# Antibody Fv substitutions against acetolactate synthase

The target was acetolactate synthase from Alphaproteobacteria, possibly just one domain of it.

Target sequence: MTRNTPSLEHIRIEFACEEGALRRTLGVIEARGFSVRSMQMGSDGDRAVMTLALAPMDPSRRIDTLLRQLDRVYAVENAIHLSNDTRVAEVVHVANG

Starting Fv (H: heavy chain, L: light chain, each numbered sequentially): VH: EVKLVESEGGLVQPGSSMKFSCTASGFTFSTQDMAWVRQVPGKGLEWVANISDDGSKKDYLDSLKSRFIISRDNAKNILYLQMSSLKSEDTATYYCARIKGGTKSLYWGQGTTLTVSS VL: DIVMTQSQKFMSTSVGDRVSVTCKASQNIGDKVAWYQQKPGQSPKALIYSASYRASGVPDRFTGSGSGTDFTLTINNVQSEDLAYFCQQDKNSRFTFGGGTKLEIK

Predicted structure:
Amino acid sequence: MTRNTPSLEHIRIEFACEEGALRRTLGVIEARGFSVRSMQMGSDGDRAVMTLALAPMDPSRRIDTLLRQLDRVYAVENAIHLSNDTRVAEVVHVANG
Amino acid sequence: EVKLVESEGGLVQPGSSMKFSCTASGFTFSTQDMAWVRQVPGKGLEWVANISDDGSKKDYLDSLKSRFIISRDNAKNILYLQMSSLKSEDTATYYCARIKGGTKSLYWGQGTTLTVSS
Amino acid sequence: DIVMTQSQKFMSTSVGDRVSVTCKASQNIGDKVAWYQQKPGQSPKALIYSASYRASGVPDRFTGSGSGTDFTLTINNVQSEDLAYFCQQDKNSRFTFGGGTKLEIK
Repeated sequence: MTRNTPSLEHIRIEFACEEGALRRTLGVIEARGFSVRSMQMGSDGDRAVMTLALAPMDPSRRIDTLLRQLDRVYAVENAIHLSNDTRVAEVVHVANG
Repeated sequence: EVKLVESEGGLVQPGSSMKFSCTASGFTFSTQDMAWVRQVPGKGLEWVANISDDGSKKDYLDSLKSRFIISRDNAKNILYLQMSSLKSEDTATYYCARIKGGTKSLYWGQGTTLTVSS
Repeated sequence: DIVMTQSQKFMSTSVGDRVSVTCKASQNIGDKVAWYQQKPGQSPKALIYSASYRASGVPDRFTGSGSGTDFTLTINNVQSEDLAYFCQQDKNSRFTFGGGTKLEIK
């Protein structure tokens, strides 16, 4: 069962704090068939950075499609897929070095 | 932070070829359409070319399409502009640009200067 | 081939003034205009997209207005660093730009 459960996808979204920007951004995520499992956001009043852990609702959901749709939101300046493989590679590199 | 850094420019003679690269960081390059825009001294800004996120669609300013080739390497996060048969009117500052989805507005690189002179 | 025209190449002004920079499109482009600021030796920076929406980090002294063919960037409280402004049509992917308007600060 757990081997058929998709692993979480982590993304970071940088956006302008305009009226409705947060709602539209979250709306795109859900409309593209991703469930938000955790979310952290920091804001300085003008700009926000939001980090999310997402679970696809079925195997057909693709993170790169979500990123393209997030970029179409006017307030979204940047949407980045965060890779767990980079953290594993960094640990191995440091240990061997 | 979104960052676009063009390769070093130079002074070349008419008829020469040159290739610019643009190294992208701080965004997911492979999902973004990209462009080259140049700023001609005294004349302002002129769109050169754009390329789709997967590289499958390219478009050029009509006067340049026989001499200029846009390409990208999504594994290395590099955008390219190959320029051949250069003329003095190609003298300009060349900007790599990220095309914002939806609005088509541009995030601009640092710029790199090409001078074509005998 | 949508032509974007900024009829004034230079405008004289003083720090603290209010200035309006205009841009005219050769055909109806709805709200598909972006505005850029360029300081000497620097690349253009986005100010306005979709005719009236400020880009992130842009002060509220910059406002955009217009639709169709006539567009205006209004700059309140002009600063000594406010130098050149360009409009861009984004109706299609074959971008065209206005010729630019340079503020001459007295």

All structures and binding effects here came from computation rather than measurement.

## CDR-H3

Step 1 was H:Y107F, and the predicted result was a neutral change. The tyrosine had only grazed target E77, and the phenylalanine made no lasting contact, so the hydroxyl seemed dispensable. Elsewhere, H:R98 traded its salt bridge with target D71 for a hydrogen bond to target N78, and H:K100 leaned against target Y74. The starting design remained the parent sequence.

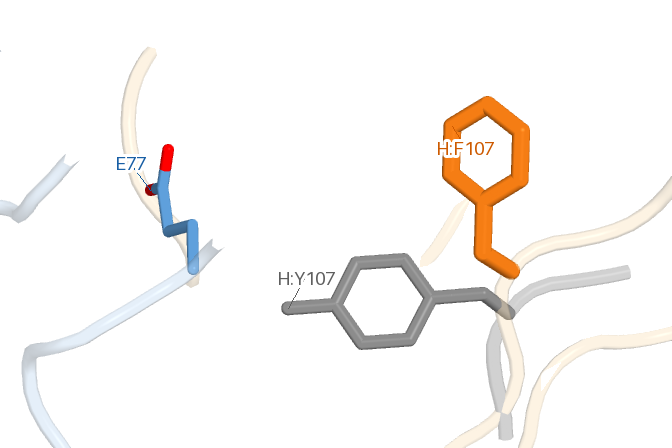
H:Y107F beside target E77, with the old side chain gray, the new one orange and target residues blue. Throughout, dashed lines are the polar contacts of just the one model drawn; some don't hold up in repeat predictions, and the text doesn't count them.

With H:G101F in step 2, binding was expected to decrease relative to the parent sequence. The glycine's backbone had hydrogen-bonded to D71 on a target helix, whereas the variant could not be placed reliably on the target. A backbone approach that close may leave no room for a ring, or may need a conformation that glycine adopts most easily. The glycine stayed.

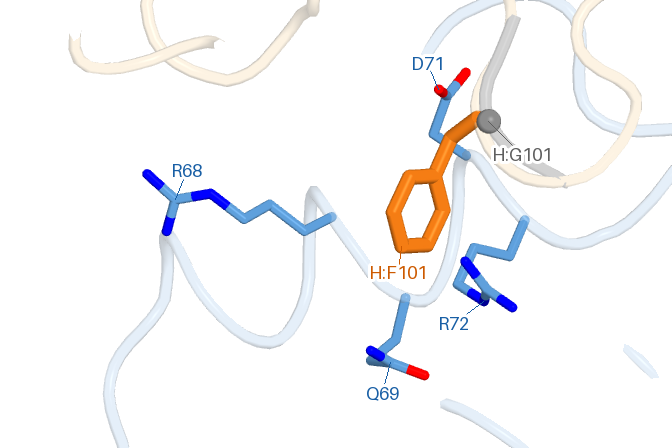
H:G101F laid onto the earlier design's pose, with target R68, Q69, D71 and R72.

## CDR-L2 and CDR-H1

Step 3, L:A55L, gave what was likely a better binder. The alanine in CDR-L2 had made no consistent contact, and the leucine just reached target D46 and E77. More changed next door: L:S56 settled against target A16 and D46, and exchanged its packing against target E77 for a hydrogen bond from its backbone to that residue. The leucine may therefore have helped by repositioning the loop. It joined the parent sequence.

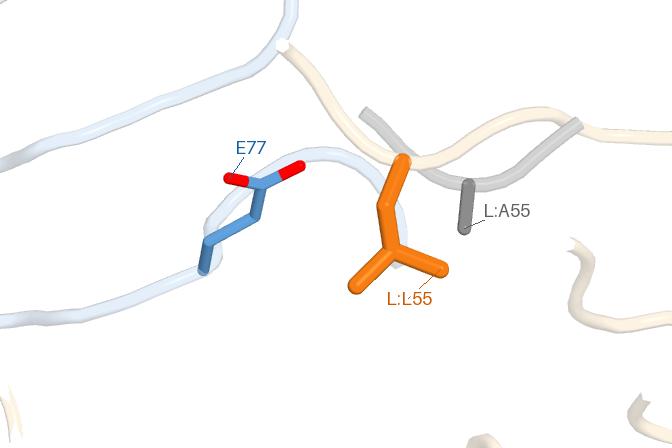
L:A55L with target E77.

In step 4, H:S30R was predicted to be beneficial for binding. The serine in CDR-H1 had only skimmed target R68. Arginine lay against D64 on the target helix, formed a salt bridge with it and hydrogen-bonded to H81 on a target strand. Its length and positive charge plausibly let it use partners that serine could not reach. This substitution was carried forward too.

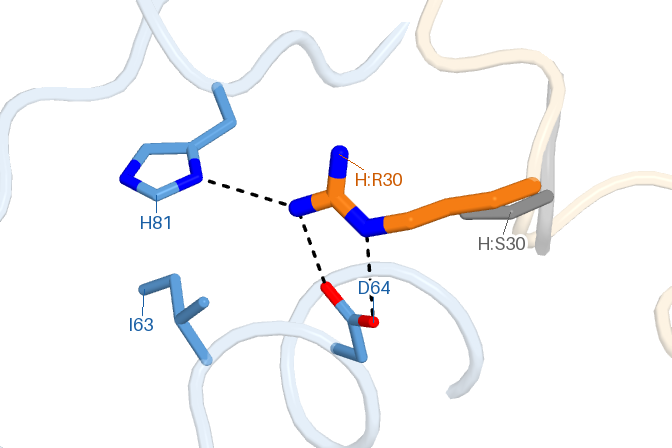
H:S30R with target I63, D64 and H81.

## Around the target's Y74 loop and the adjoining helix

With H:T103W in step 5, the complex was predicted to form much less readily. This CDR-H3 threonine had rested against target Y74, but tryptophan found no stable partner. The hydrogen bond from H:Q32 to target D71 also went, as did the contacts of L:S56 and L:G57 with target D46. Losses on both chains suggested that the bulky ring had shifted the whole Fv. The threonine was retained.

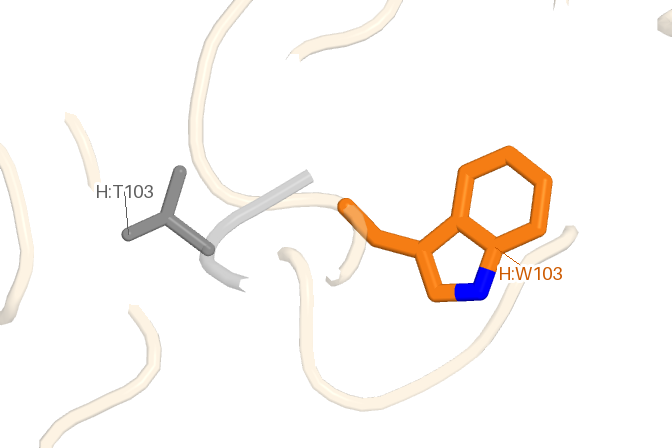
H:T103W, with the old binder laid onto the new pose and no target residue near enough to draw.

Step 6 combined H:T31I + H:Y107D + L:Y49F + L:L55Y and was a large predicted setback. No dependable binding pose emerged. In the parent sequence, H:T31 had nestled against target D64, L67 and R68, while the framework residue L:Y49 had lain against target Y74 and hydrogen-bonded to target E18. L:L55 had lightly met target D46 and E77, and H:Y107 had no persistent contact. Losing the L:Y49 hydroxyl, crowding positions H:31 or L:55, or adding negative charge near target E77 could each have contributed. They could not be separated, and none was kept.

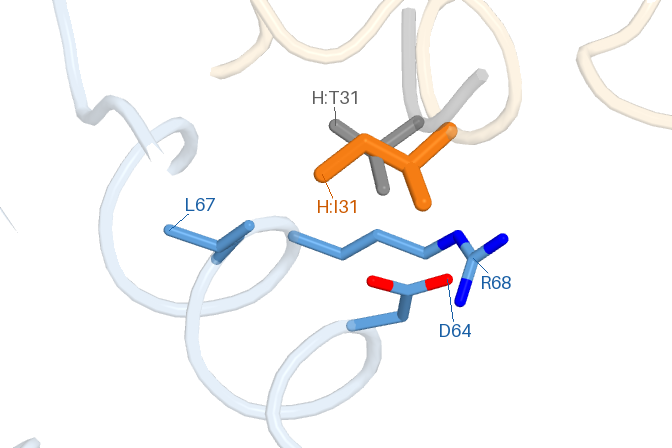
H:T31I laid onto the earlier design's pose, with target D64, L67 and R68.

Once H:Q32I + L:V33L + L:S52G + L:Y53R went in at step 7, binding was expected to increase. At L:53 in CDR-L2, tyrosine had only brushed target E18. Arginine formed a salt bridge with it and lay against target Y74, though it also came near the like charge of target R24. In CDR-H1, H:I32 gave up the glutamine's hydrogen bond to target D71 and kept only slight contact. L:33 and L:52 had no steady hold on the target before or after.

Elsewhere, H:R98 moved a hydrogen bond from the target E77 backbone to target N78, and L:S56 stopped resting against target D46. The new salt bridge was an appealing explanation, but no variant tested L:Y53R alone, so the gain belonged to the set. All four entered the parent sequence.

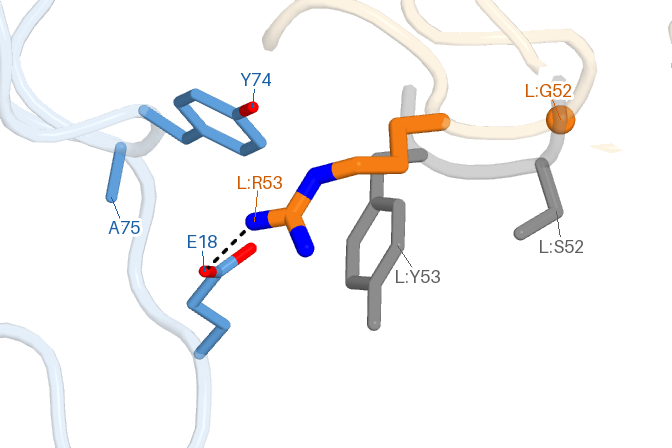
L:Y53R and L:S52G with target E18, Y74 and A75.

## CDR-L3

Step 8, L:K91Y, was likely on par with the parent sequence. Neither lysine nor tyrosine engaged the target, which probably explained why replacing a charge with a ring mattered so little. H:R98 regained its hydrogen bond to the target E77 backbone without apparent benefit. The substitution was not adopted.

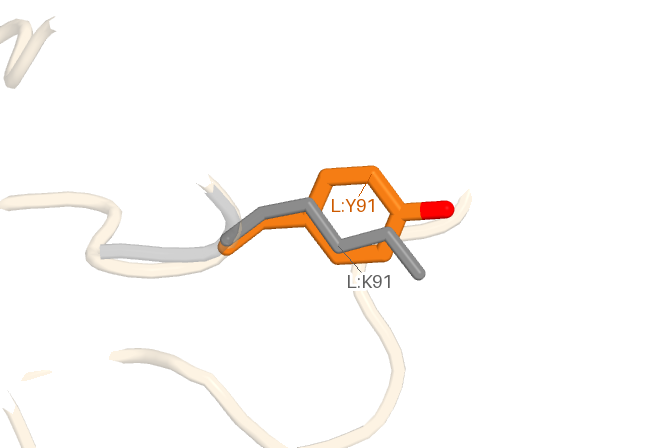
L:K91Y, with no target residue close enough to be drawn.

For predicted binding, L:D90T in step 9 was inconsequential. Both aspartate and threonine stayed clear of the target. Together with the previous step, this suggested that this stretch of CDR-L3 lay outside the working interface. The parent sequence was unchanged.

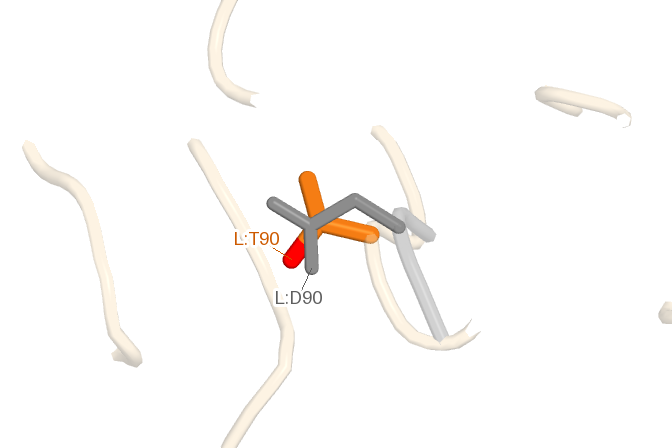
L:D90T, with no target residue within drawing range.

## Basic side chains in CDR-H3 and CDR-L1

With H:K100G in step 10, the complex was expected to form far less readily. The lysine had hydrogen-bonded to the backbone of target D71, V73 and V76, where the helix runs into a loop. Carbonyl oxygens at the end of a helix make a good site for an ammonium group, and glycine, which only grazed target D71, had nothing to put there.

H:T103 also lost its contact with target Y74, and L:Y49 lost its hydrogen bond to that residue's backbone. New hydrogen bonds from H:R98 to the target E77 backbone, and between the backbones of H:G102 and target D71, did not compensate. The lysine appeared to anchor this whole region, and it stayed.

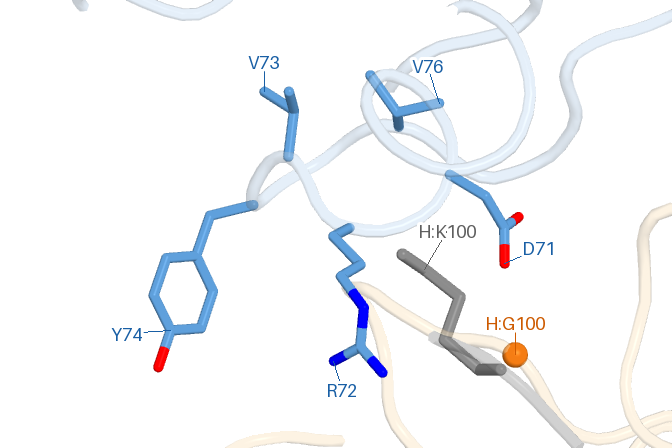
H:K100G with target D71, R72, V73, Y74 and V76.

Step 11, L:K32S, came out as a neutral change in the prediction. This CDR-L1 lysine had been at the fringe of target Y74, and serine made no regular contact. L:S56 also eased away from target R47 without evident cost. Unlike H:K100, this lysine had no hydrogen-bonding partner on the target, which probably made it expendable. The substitution was set aside.

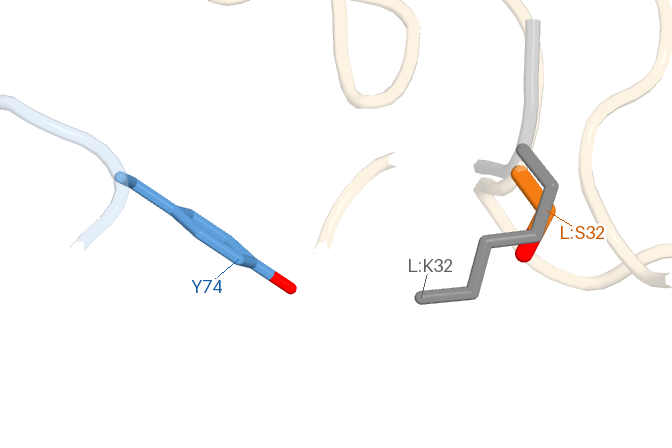
L:K32S with target Y74.

After H:R98K in step 12, binding was expected to stay level with the parent sequence. The CDR-H3 arginine had made a salt bridge with target D71 and a hydrogen bond to target N78, while lysine only skirted target E77 and N78. Those particular bonds thus seemed optional, much as the salt bridge had in step 1. Arginine was retained.

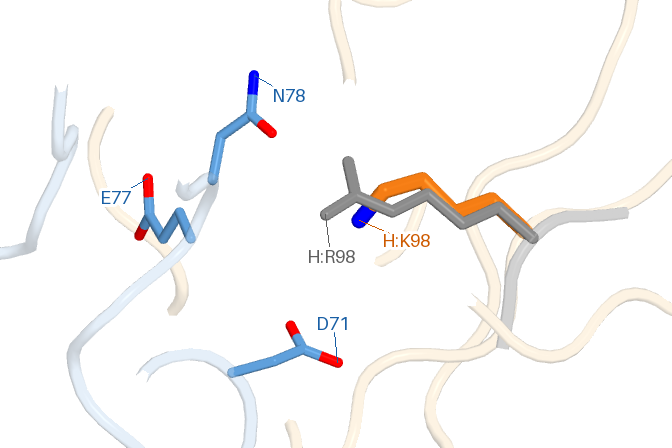
H:R98K with target D71, E77 and N78.

Step 13, H:R98S, gave what was likely a poorer binder. Serine lost the same bonds to target D71 and N78 and made no stable contact in their place. Since lysine had been tolerated, the likeliest need was a long, positive side chain near the acidic target D71 and E77, even without fixed pairing. Length and charge changed together, so either could have mattered. Arginine stayed again.

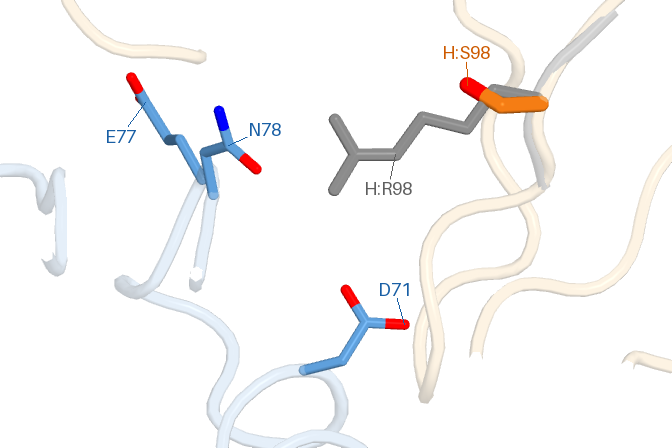
H:R98S with target D71, E77 and N78.

## CDR-L2 and the heavy-chain loops

In step 14, H:D53N + L:S50D + L:R53F + L:S56R was predicted to be very harmful for binding, and the variant had no trustworthy pose. The set removed the charges behind the salt bridges from H:D53, in CDR-H2, to target R68 and from L:R53 to target E18. It put an acid at L:50, which had just touched target Y74. It also replaced the small L:S56, which had fitted against target A16 and R47 and hydrogen-bonded to target E77, with a long cation that might have repelled target R47. The individual costs were unknown, and the set was dropped.

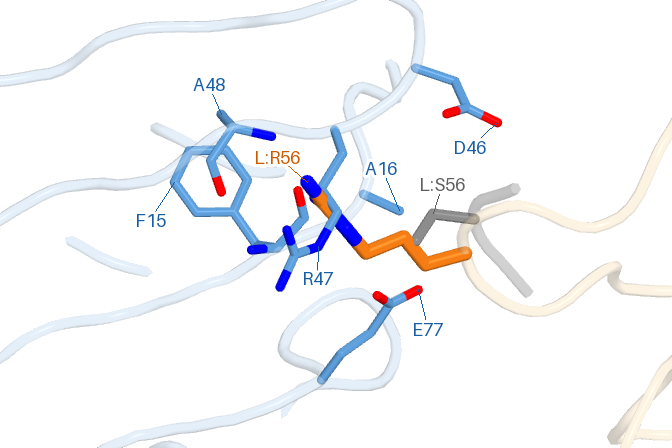
L:S56R laid onto the earlier design's pose, with target F15, A16, D46, R47, A48 and E77.

With H:T28F + H:K100Y + H:G101Y + L:R53W in step 15, the complex was predicted to form much less readily. Its arrangement was too uncertain to read new contacts from. H:T28 had lain against target L67 and hydrogen-bonded to the target H81 backbone. The other rings displaced the H:K100 anchor, the H:G101 that bonded to target D71, and the L:R53 that paired with target E18. Changes at H:100 and H:101 had each hurt alone, making them reasonable suspects, though these particular substitutions were not isolated. None was carried forward.

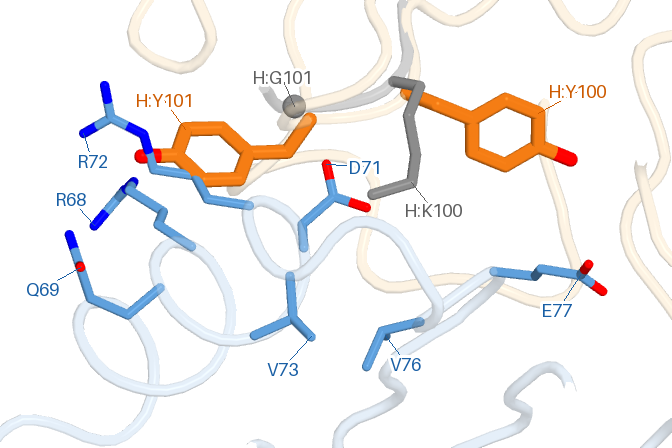
H:K100Y and H:G101Y laid onto the earlier design's pose, with target R68, Q69, D71, R72, V73, V76 and E77.

Step 16, L:S50N, amounted to a neutral change in predicted binding. By this point the CDR-L2 serine made only glancing contact with target Y74, whereas asparagine lay against it and hydrogen-bonded to it. The contacts did not explain the lack of gain, although a polar group can pay as much to shed water as it earns from a new bond. Serine was kept.

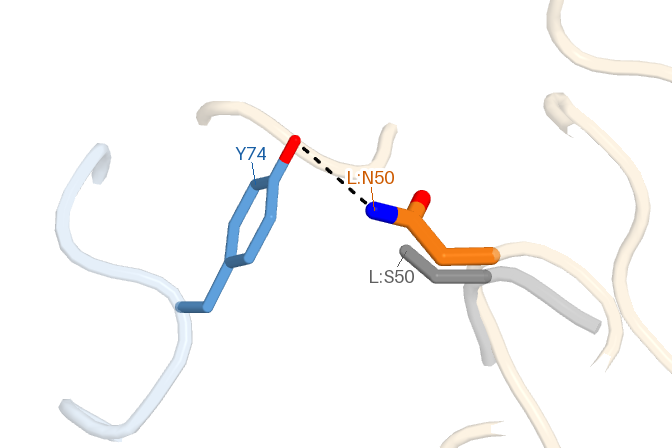
L:S50N with target Y74.

Once H:D53Y + H:G101R + H:G102M + L:Y49E was introduced in step 17, binding was expected to fall sharply, and no credible pose was found. H:D53 could no longer offer a charge to target R68. Long side chains replaced H:G101, which had bonded to target D71, and H:G102, which had skimmed target R72 and Y74. L:Y49 lost the aromatic side chain that had lain against target Y74 and hydrogen-bonded to its backbone. Crowding at H:101 would fit every variant tried there, but any of the four could have contributed. The set was discarded.

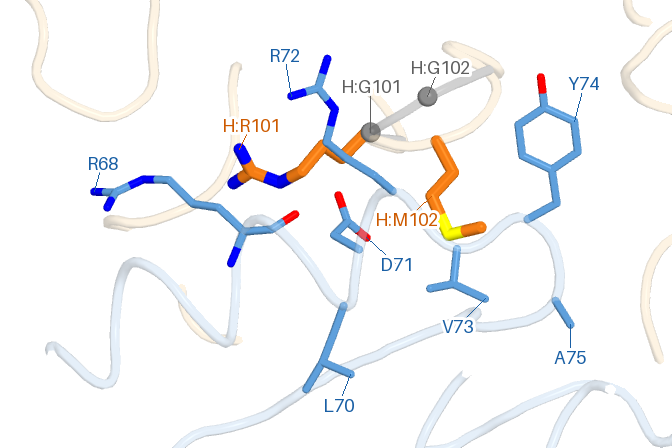
H:G101R and H:G102M laid onto the earlier design's pose, with target R68, L70, D71, R72, V73, Y74 and A75.

## The whole interface

The best design was the one from step 7, carrying H:S30R + H:Q32I + L:V33L + L:S52G + L:Y53R + L:A55L. It was predicted to bind far better than the starting Fv, with a confidently modelled interface.

Final sequence: VH: EVKLVESEGGLVQPGSSMKFSCTASGFTFRTIDMAWVRQVPGKGLEWVANISDDGSKKDYLDSLKSRFIISRDNAKNILYLQMSSLKSEDTATYYCARIKGGTKSLYWGQGTTLTVSS VL: DIVMTQSQKFMSTSVGDRVSVTCKASQNIGDKLAWYQQKPGQSPKALIYSAGRRLSGVPDRFTGSGSGTDFTLTINNVQSEDLAYFCQQDKNSRFTFGGGTKLEIK

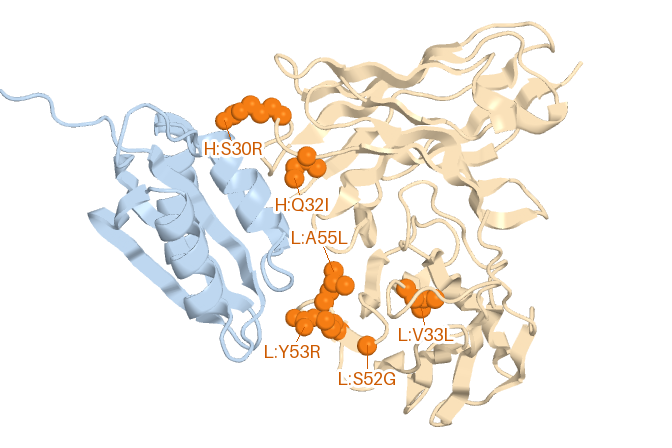
The final complex, with the target pale blue, the binder pale orange and side chains that differ from the start as orange spheres.

At the center, the predictions favored lysine at H:100 to meet the backbone of target D71, V73 and V76, with glycine beside it at H:101. They preferred a long cation, arginine or lysine, at H:98 and the compact threonine at H:103 against target Y74. Along the target helix, they favored arginine at H:30 for target D64 and H81. H:T28 and H:T31 against target L67, and H:D53 opposite target R68, also held this side, though they were only ever changed in combinations.

On the light chain, the predictions favored leucine at L:55, beside an L:S56 that hydrogen-bonded to target E77. Less directly, they supported tyrosine at L:49 against target Y74 and arginine at L:53 facing target E18. The substitutions tried singly at L:32, L:50, L:90, L:91 and H:107 offered little. The clearest things to avoid were bulky rings at H:101 or H:103, stripping the side chain from H:100, and a short, uncharged residue at H:98.